The starting design was an 82-residue minibinder with three helices, set against a histidine kinase sequence from Flavobacteriaceae. Nothing here was measured: every structure and binding outcome came from computation.

Target: MEKTKFYDEAINNFYRDKALNSYPISSMDIFVQHFSRVCKNLEDIKNLSGLAQKEKWQTDFLFKNEIMDNEHTVVVTDSNLTIVYASQNMFKMNGYMPSEVVGKNPKMFQGKGTCKETTKQVSNAIKRHQPFEVVLLNYRKDGTRYNCWIKGTPIFDNKNRFVNFIAFEKEVA

Starting binder: FKEALRKLQEAFQKLMTLASQGKASSKALDKALKEFQKAVKKLKKVIKDSDDDDDDDFDEEMIKILEQLSKQVTDFFKKNKK

Computed backbone of the complex, before any changes:
């Protein structure tokens, strides 16, 4: 069911370009952006699958569905809540490149307007190694605010040790 | 995997640059398209040769996405040929 959505969207993008000129710049720009996005998504899916294998995760995540079908940004931390991976579609959501956030704490996205009660709820869930799902007021790199849906899940390895925390994120209205 | 993907992106960039110039010869575009298709085949082979027995369905899905992308590029240039 969900697996055909990505295929249909890609086909529709190509066939919407009906320019009769050989290679008009505007349709080529859209096509280049599409190609670049698909390549970045494939790289992230491969890297996340490799991380899961390296860390011996018990849980199998459907990264293709999360990143391509649902267009979720993925953030993975170690057990100390240091970011070890972020999907490249983060840049479109909040203006940060993954290289700017790896090595930092996800609190970096919060700011003065972020609800303290909600951040306390998230902190408590993380301390107890429990999943959470919230909407937080986050801040882009340029300082503008957006509402960020975040679904966080603790990850245990094949020896039942807490090894990572993963969050699926998107901007919401 | 990363090196094969990087070469694919390079081949695509060369192809699109030639197309954007508007004066590129049909032979130059055809050569660049063939280089792109070769890079796609290389990346597919790298994905298939991965000894990741844990996720054969995952590798198949990646190959399907890549095949659709390659078809989209090829069809774009066939459809827009003069």
């Amino acid at each position: 069911m969900e697996k055909t959505k990505f295929y249909d969207e890609a086909i529709n993008n190509f066939y919407r370009d009906k320019a009769l000129n050989s290679y008009p710049i505007s349709s080529m720009d859209i096509f280049v952006q599409h190609f670049s996005r698909v390549c970045k998504n494939l790289e992230d899916i491969k890297n996340l699958s490799g991380l899961a294998q390296k860390e011996k995760w018990q849980t199998d995540f459907l990264f293709k569905n999360e990143i391509m079908d649902n267009e979720h940004t993925v953030v993975v931390t170690d057990s100390n809540l240091t970011i070890v991976y972020a999907s490249q579609n983060m840049f479109k959501m909040n203006g940060y490149m993954p290289s700017e956030v790896v090595g930092k704490n996800p609190k970096m996205f919060q700011g003065k307007g972020t609800c303290k009660e909600t951040t306390k709820q998230v902190s408590n869930a993380i301390k107890r190694h429990q999943p959470f799902e919230v909407v937080l007021l986050n801040y882009r790199k340029d300082g503008t605010r957006y509402n960020c849906w975040i679904k966080g899940t603790p990850i245990f390895d094949n020896k039942n040790r807490f090894v990572n925390f993963i969050a699926f994120e998107k901007e919401v209205a | 995997f990363k090196e094969a993907l990087r070469k694919l992106q390079e081949a695509f960039q060369k192809l699109m640059t030639l197309a954007s110039q508007g004066k590129a010869s049909s032979k130059a575009l055809d050569k660049a398209l063939k280089e792109f298709q070769k890079a796609v085949k290389k990346l597919k082979k790298v994905i298939k040769d991965s000894d990741d027995d844990d996720d054969d369905d995952f590798d198949e899905e990646m190959i399907k996405i890549l095949e659709q992308l390659s078809k989209q590029v090829t069809d774009f240039f066939k459809k827009n040929k003069k």

The binder laid its first and third helices along a largely helical surface. Its F12, L69, V73 and F76 gathered around the target's F31 and F35. At one end, binder F77 and N80 met target Y23; at the other, binder F1 and M62 met target K46. This design was our first incumbent.

## Q9F and F77Y

Binder Q9, in helix 1, rested against target C39, and F77, in helix 3, against target Y23. We checked Q9F with F77Y in silico, and it looked like a major downgrade. No reliable pose emerged, so neither edit could be singled out.

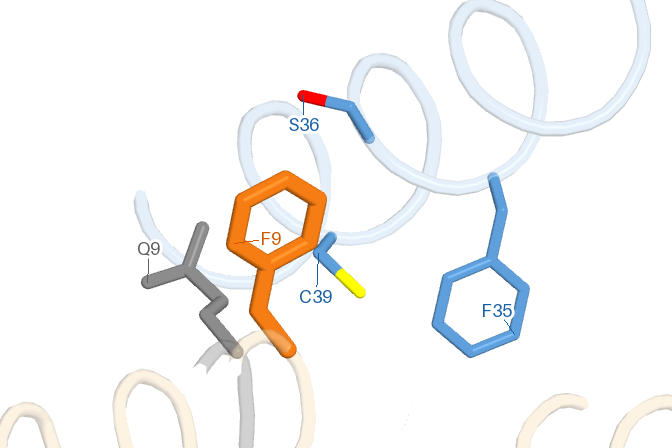
Q9F near target F35, S36 and C39, with the old side chain gray, the new one orange and target residues blue. Only one of the repeated predictions is pictured each time, with dashes for its possible hydrogen bonds; only those that persist from model to model count as bonds in the text.

## L5M and V73F

Binder L5 touched target C39 and E43, while V73 lay against target F31 and F35. The L5M, V73F variant was predicted to perform far worse than the incumbent. It had no convincing placement. A phenylalanine might have crowded the target's rings, but L5M could also have been responsible.

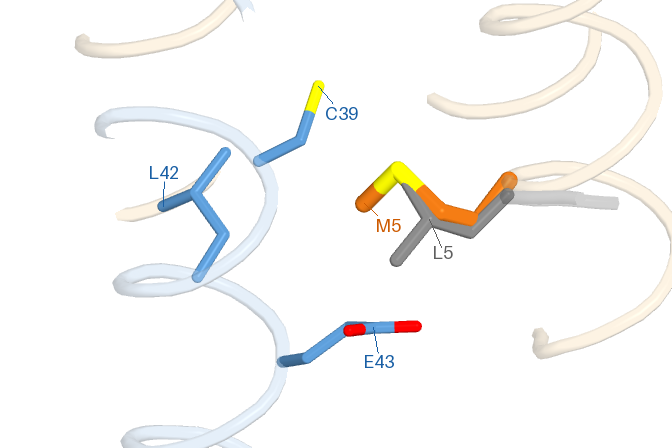
L5M beside target C39, L42 and E43.

## F12Y, M62V and F76Y

Binder F12 contacted target F31, V32 and F35; M62 contacted K46; and F76 contacted Y23, M28 and F31. I'd call F12Y, M62V and F76Y together a heavy loser for predicted binding. The pose became uncertain. Hydroxyls can be costly to bury among nonpolar groups, though shortening M62 may have mattered too.

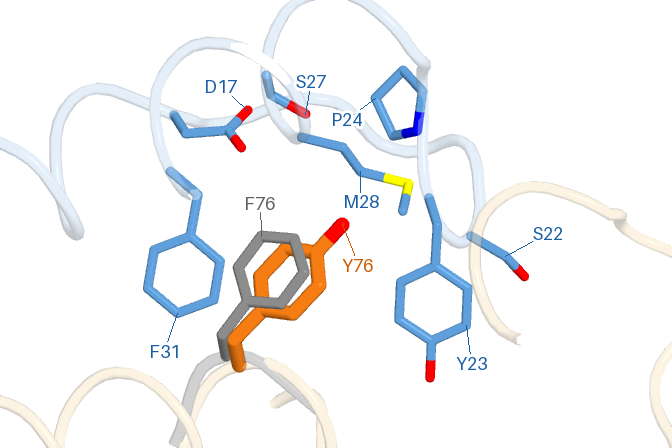
F76Y, overlaid on the earlier pose, near target Y23, S27, M28 and F31.

## F1T, Q9W and F12Y

These edits replaced the binder's terminal F1, which leaned on target K46, Q9 beside target C39, and F12 at the target's aromatic patch. Computationally, the combination looked like a steep downgrade. With no trustworthy pose, losing a ring, adding bulk and adding a hydroxyl all remained possible causes.

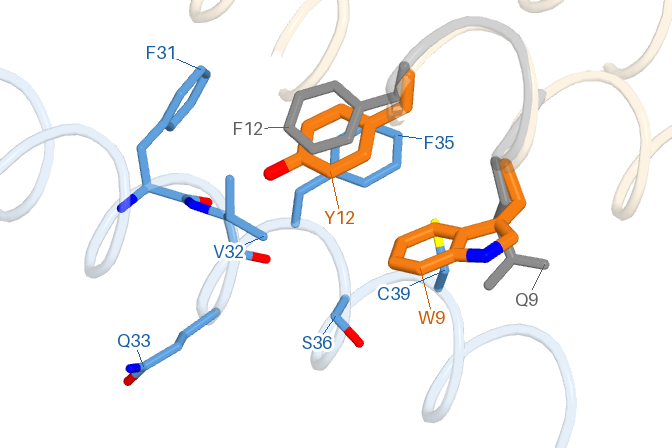
F12Y and Q9W, overlaid on the earlier pose, near target F31, V32, F35 and C39.

## E61A

Binder E61, in helix 3, lay against target K64. The E61A variant performed worse than the incumbent in the prediction. Alanine made no lasting target contact, suggesting that glutamate's reach, and perhaps its negative charge beside lysine, had helped.

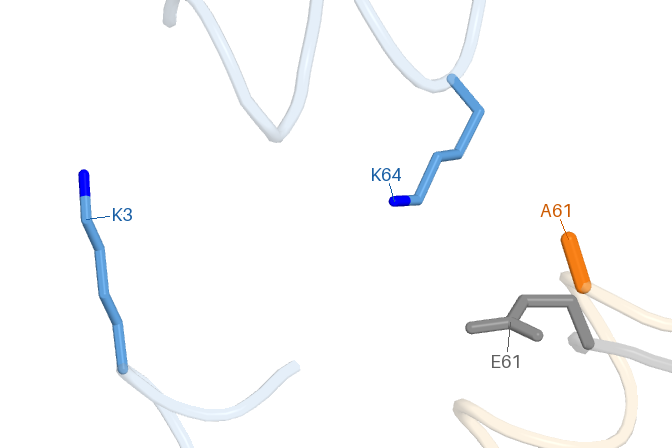
E61A with target K3 and K64.

## F1Y

This edit added a hydroxyl to binder F1, the ring against target K46. I'd call F1Y a big loser for modelled binding. It left no dependable pose. The terminal residue seemed surprisingly sensitive, though the contacts didn't reveal why.

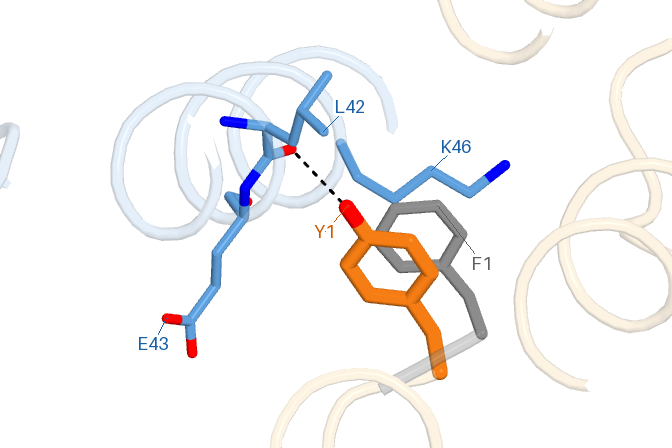
F1Y near target L42, E43 and K46.

## L69Y

Binder L69, midway along helix 3, nestled against target F35 and V38. Checked in silico, L69Y looked like a severe downgrade. The binder could not be placed with confidence. Tyrosine was probably too large or too polar for this hydrophobic spot.

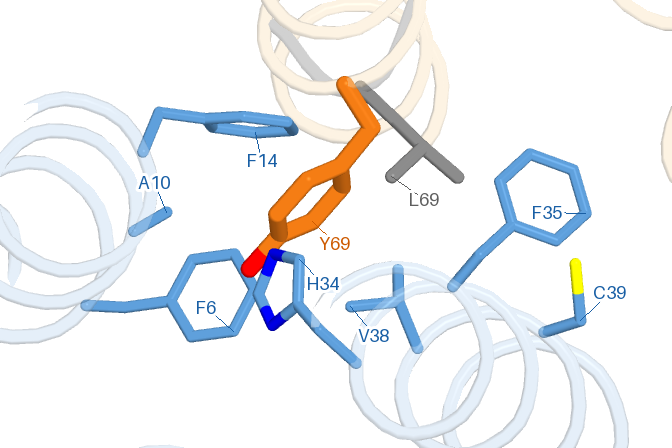
L69Y, overlaid on the earlier pose, near target H34, F35, V38 and C39.

## D53E and Q72E

Binder D53, in the acidic loop, had no stable target contact, while Q72 in helix 3 hydrogen-bonded to target H34. The D53E, Q72E variant was predicted to outperform the incumbent, and both edits were carried forward.

E72 kept the hydrogen bond and added packing against target F31. Binder E53 stayed free, but its neighbor D52 now touched target Q53. A carboxylate may suit the histidine better than an amide, although the loop edit could share the credit.

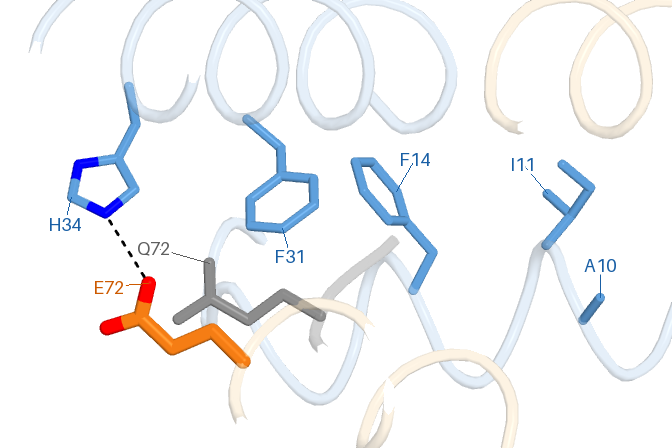
Q72E near target F14, F31 and H34.

## L18P

Binder L18, in helix 1, made no regular contact with the target. I'd call L18P neutral for predicted binding, and the incumbent stayed. Proline made no contact either, though binder E61 gained a salt bridge to target K64. Proline usually strains a helix, so this tolerance may reflect distance from the interface.

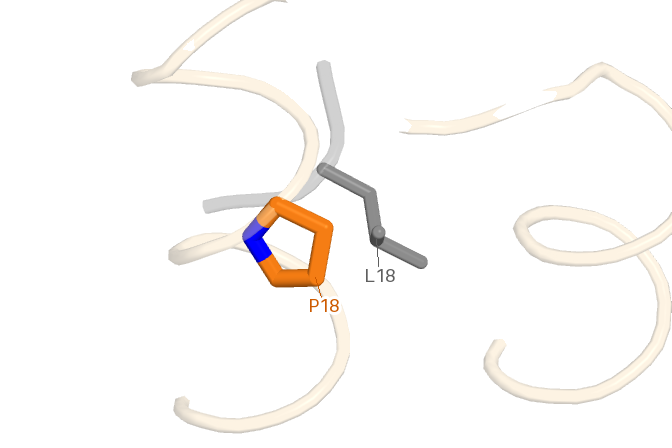
L18P, with no target residue close enough to be drawn.

## F1L

In the incumbent, binder F1 touched target E43 and K46. The computed result for F1L looked like a drastic downgrade. No credible pose remained. Taken with F1Y, this suggested that phenylalanine's particular shape and nonpolar ring mattered: neither leucine nor tyrosine stood in for it.

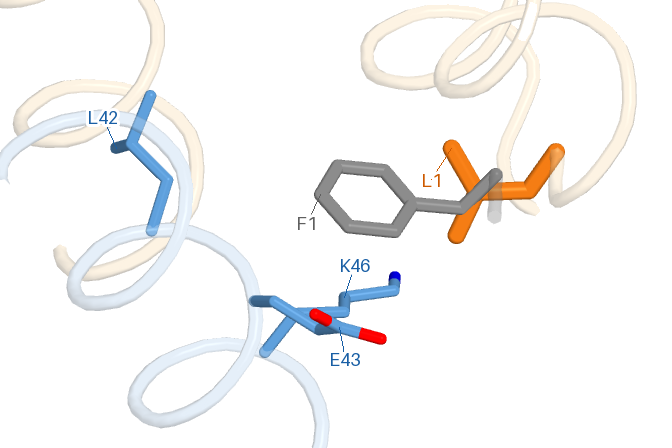
F1L, overlaid on the earlier pose, beside target L42, E43 and K46.

## L5I, Q21N and D55E

Binder L5 contacted target C39 and E43, Q21 had no consistent partner, and D55 in the loop hydrogen-bonded to target Q53. With L5I, Q21N and D55E, modelled performance fell below the incumbent's.

The pose shifted. I5 retained only C39, N21 remained free, and E55 merely grazed target S49. Losing the E43 contact or the hydrogen bond could explain the decline.

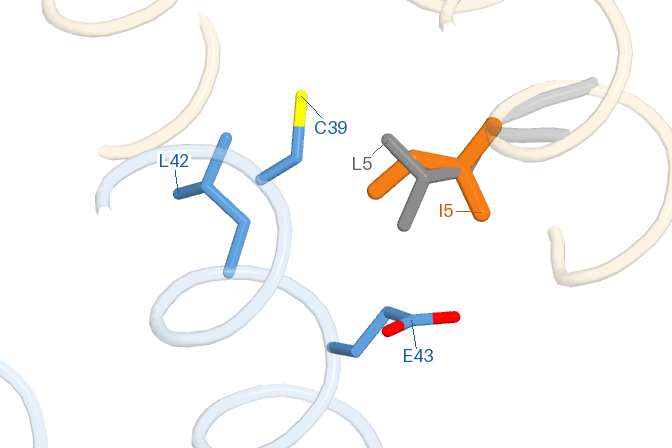
L5I near target C39, L42 and E43, with the old binder laid onto the new pose.

## L66T

Binder L66, in helix 3, had no persistent target contact. I'd call L66T a winner for predicted binding, and it joined the incumbent.

T66 just brushed target L42, and binder F1 gained packing there. Meanwhile, binder D52 lost target Q53, and F58 lost target K46. The smaller residue may have let the helices settle around L42, but these mixed changes offered no clear explanation.

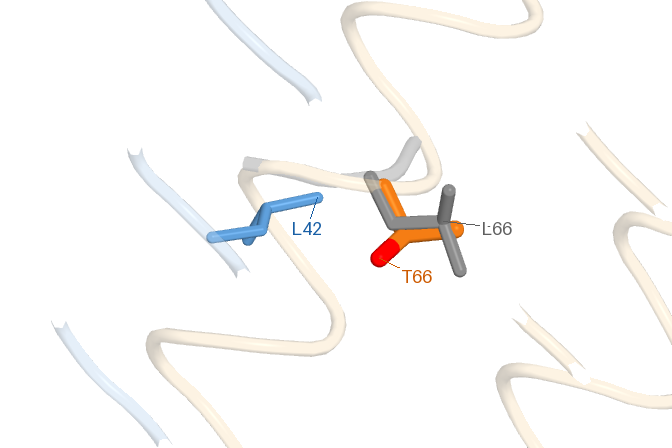
L66T beside target L42, with the old binder laid onto the new pose.

## A19Q, S20V and F36W

In helix 1, binder A19 touched target Y23 and S20 skimmed M28; in helix 2, F36 met target F35. Checked computationally, A19Q, S20V and F36W looked like a downgrade.

Q19 and V20 both pressed against M28, and W36 kept F35. But the pose moved, separating binder M16 from target F31 and binder F77 from target Y23. The added bulk may have displaced existing packing.

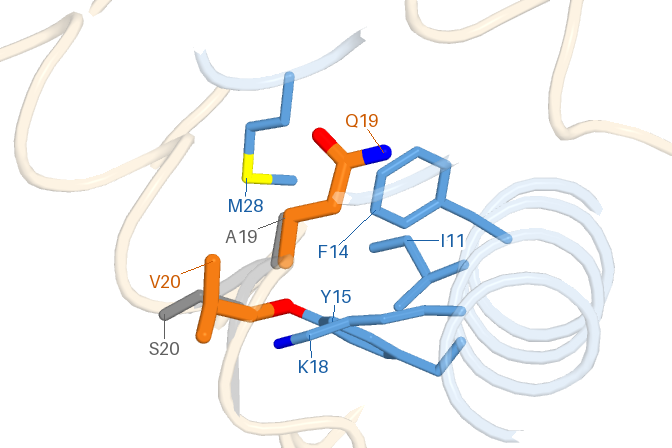
A19Q and S20V near target F14, Y15 and M28, with the old binder laid onto the new pose.

## F1Y, F58L and L69M

Binder F1 now contacted target L42 and K46, F58 contacted I45 and S49, and L69 contacted F35 and V38. The F1Y, F58L, L69M variant was predicted to fare far worse than the incumbent. Its placement was unresolved. F1Y had already been damaging alone, so we learned little about the other edits.

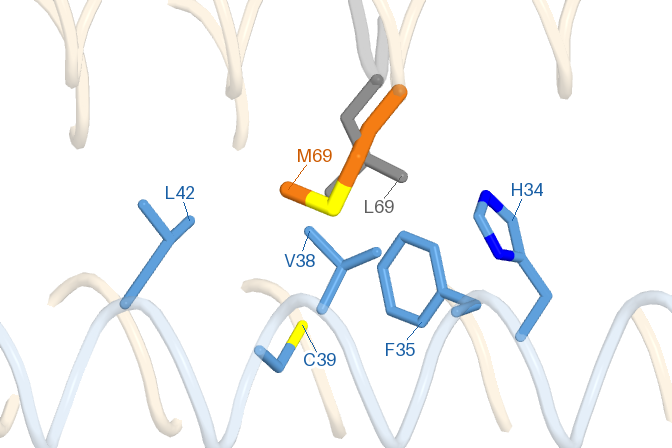
L69M near target F35, V38 and L42.

## D54T and M62R

Binder D54, in the loop, lightly touched target Q53, while M62 in helix 3 sat against target L42 and I45. I'd call D54T with M62R a substantial loser for modelled binding.

T54 still grazed Q53. R62 kept L42 but traded I45 for K46. A positive charge beside that lysine and a hydrophobic patch was plausibly unfavorable, though removing the loop's negative charge may have contributed.

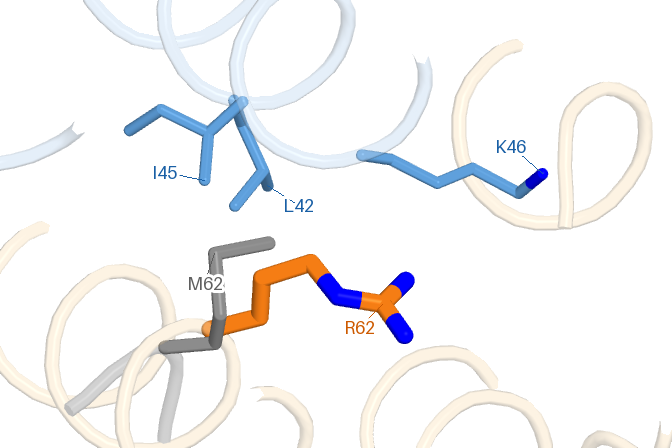
M62R beside target L42, I45 and K46.

## L5F and F12Y

Binder L5 still met target C39 and E43, and F12 met F31, V32 and F35. In silico, L5F with F12Y looked like a sharp downgrade. There was no reliable pose to inspect. Every variant containing F12Y had fared badly, hinting that its hydroxyl was unwelcome, but it was never tested alone.

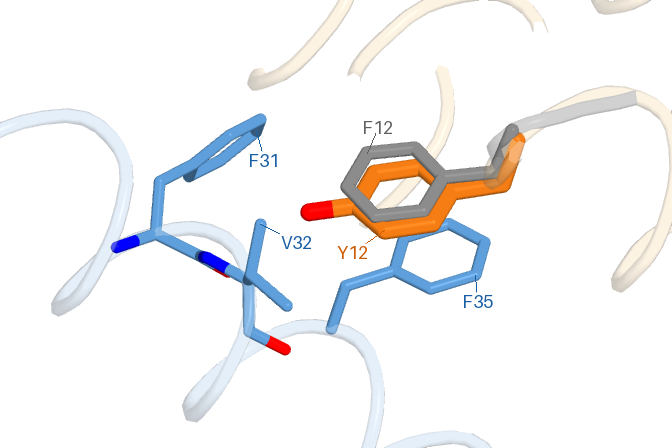
F12Y, overlaid on the earlier pose, beside target F31, V32 and F35.

## S20A, D55S and V73T

Binder S20 grazed target M28, D55 now lacked a stable partner, and V73 touched target F31 and F35. The S20A, D55S, V73T variant performed better than the incumbent in the prediction, and all three edits were kept.

A20 still grazed M28 and S55 stayed free. T73 retained only F31, which binder M16 lost. The gains lay in the loop: binder D54 formed a salt bridge with target K46 and a hydrogen bond with S49, while binder E53 made a backbone hydrogen bond to target Q53. Better loop placement may explain the result, though no edit was isolated.

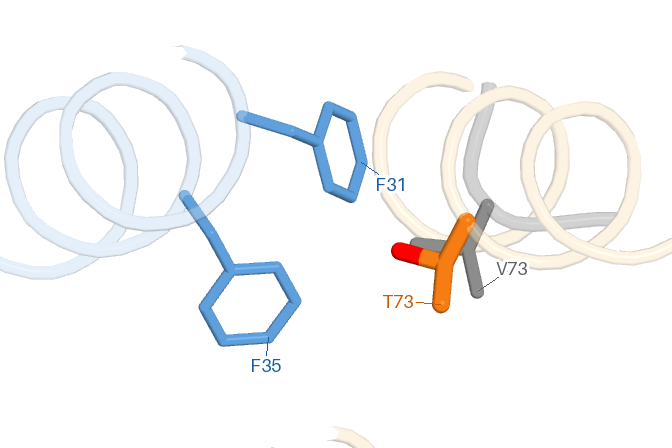
V73T beside target F31 and F35.

## What the target wants

That variant was the best overall, combining S20A, D53E, D55S, L66T, Q72E and V73T. It had a confidently modelled interface and was predicted to bind far better than the start.

Final binder: FKEALRKLQEAFQKLMTLAAQGKASSKALDKALKEFQKAVKKLKKVIKDSDDEDSDDFDEEMIKITEQLSKETTDFFKKNKK

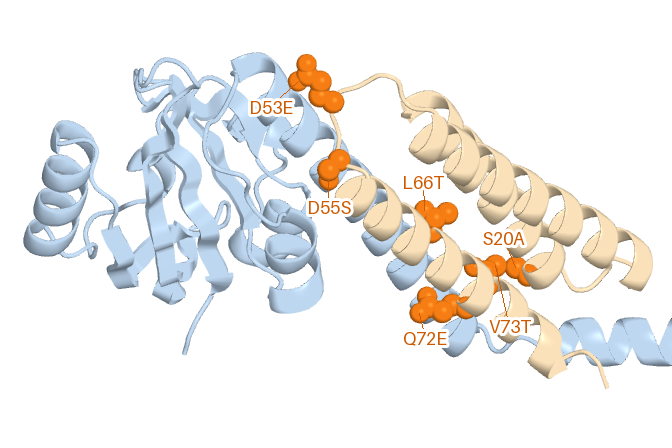
The final complex, with the target pale blue, the binder pale orange and side chains that differ from the start as orange spheres.

The predictions favored a hydrophobic center with polar edges. Binder L8, F12, M16, F36, L69 and F76 covered the target's stretch from M28 to V38. Binder F1, F58, M62 and I65 covered the region around target L42 and I45, with phenylalanine preferred at position 1.

Acidic binder residues suited the edges: E72 at target H34, E61 at K64, and D52 and D54 at K46. Threonine was favored over leucine at binder position 66 and accommodated at 73.

The clearest things to avoid were tyrosine or leucine at binder position 1, tyrosine at 69 and alanine at 61. Tyrosine at 12, arginine at 62 and replacements for L5 were also suspect, but were only tested alongside other edits.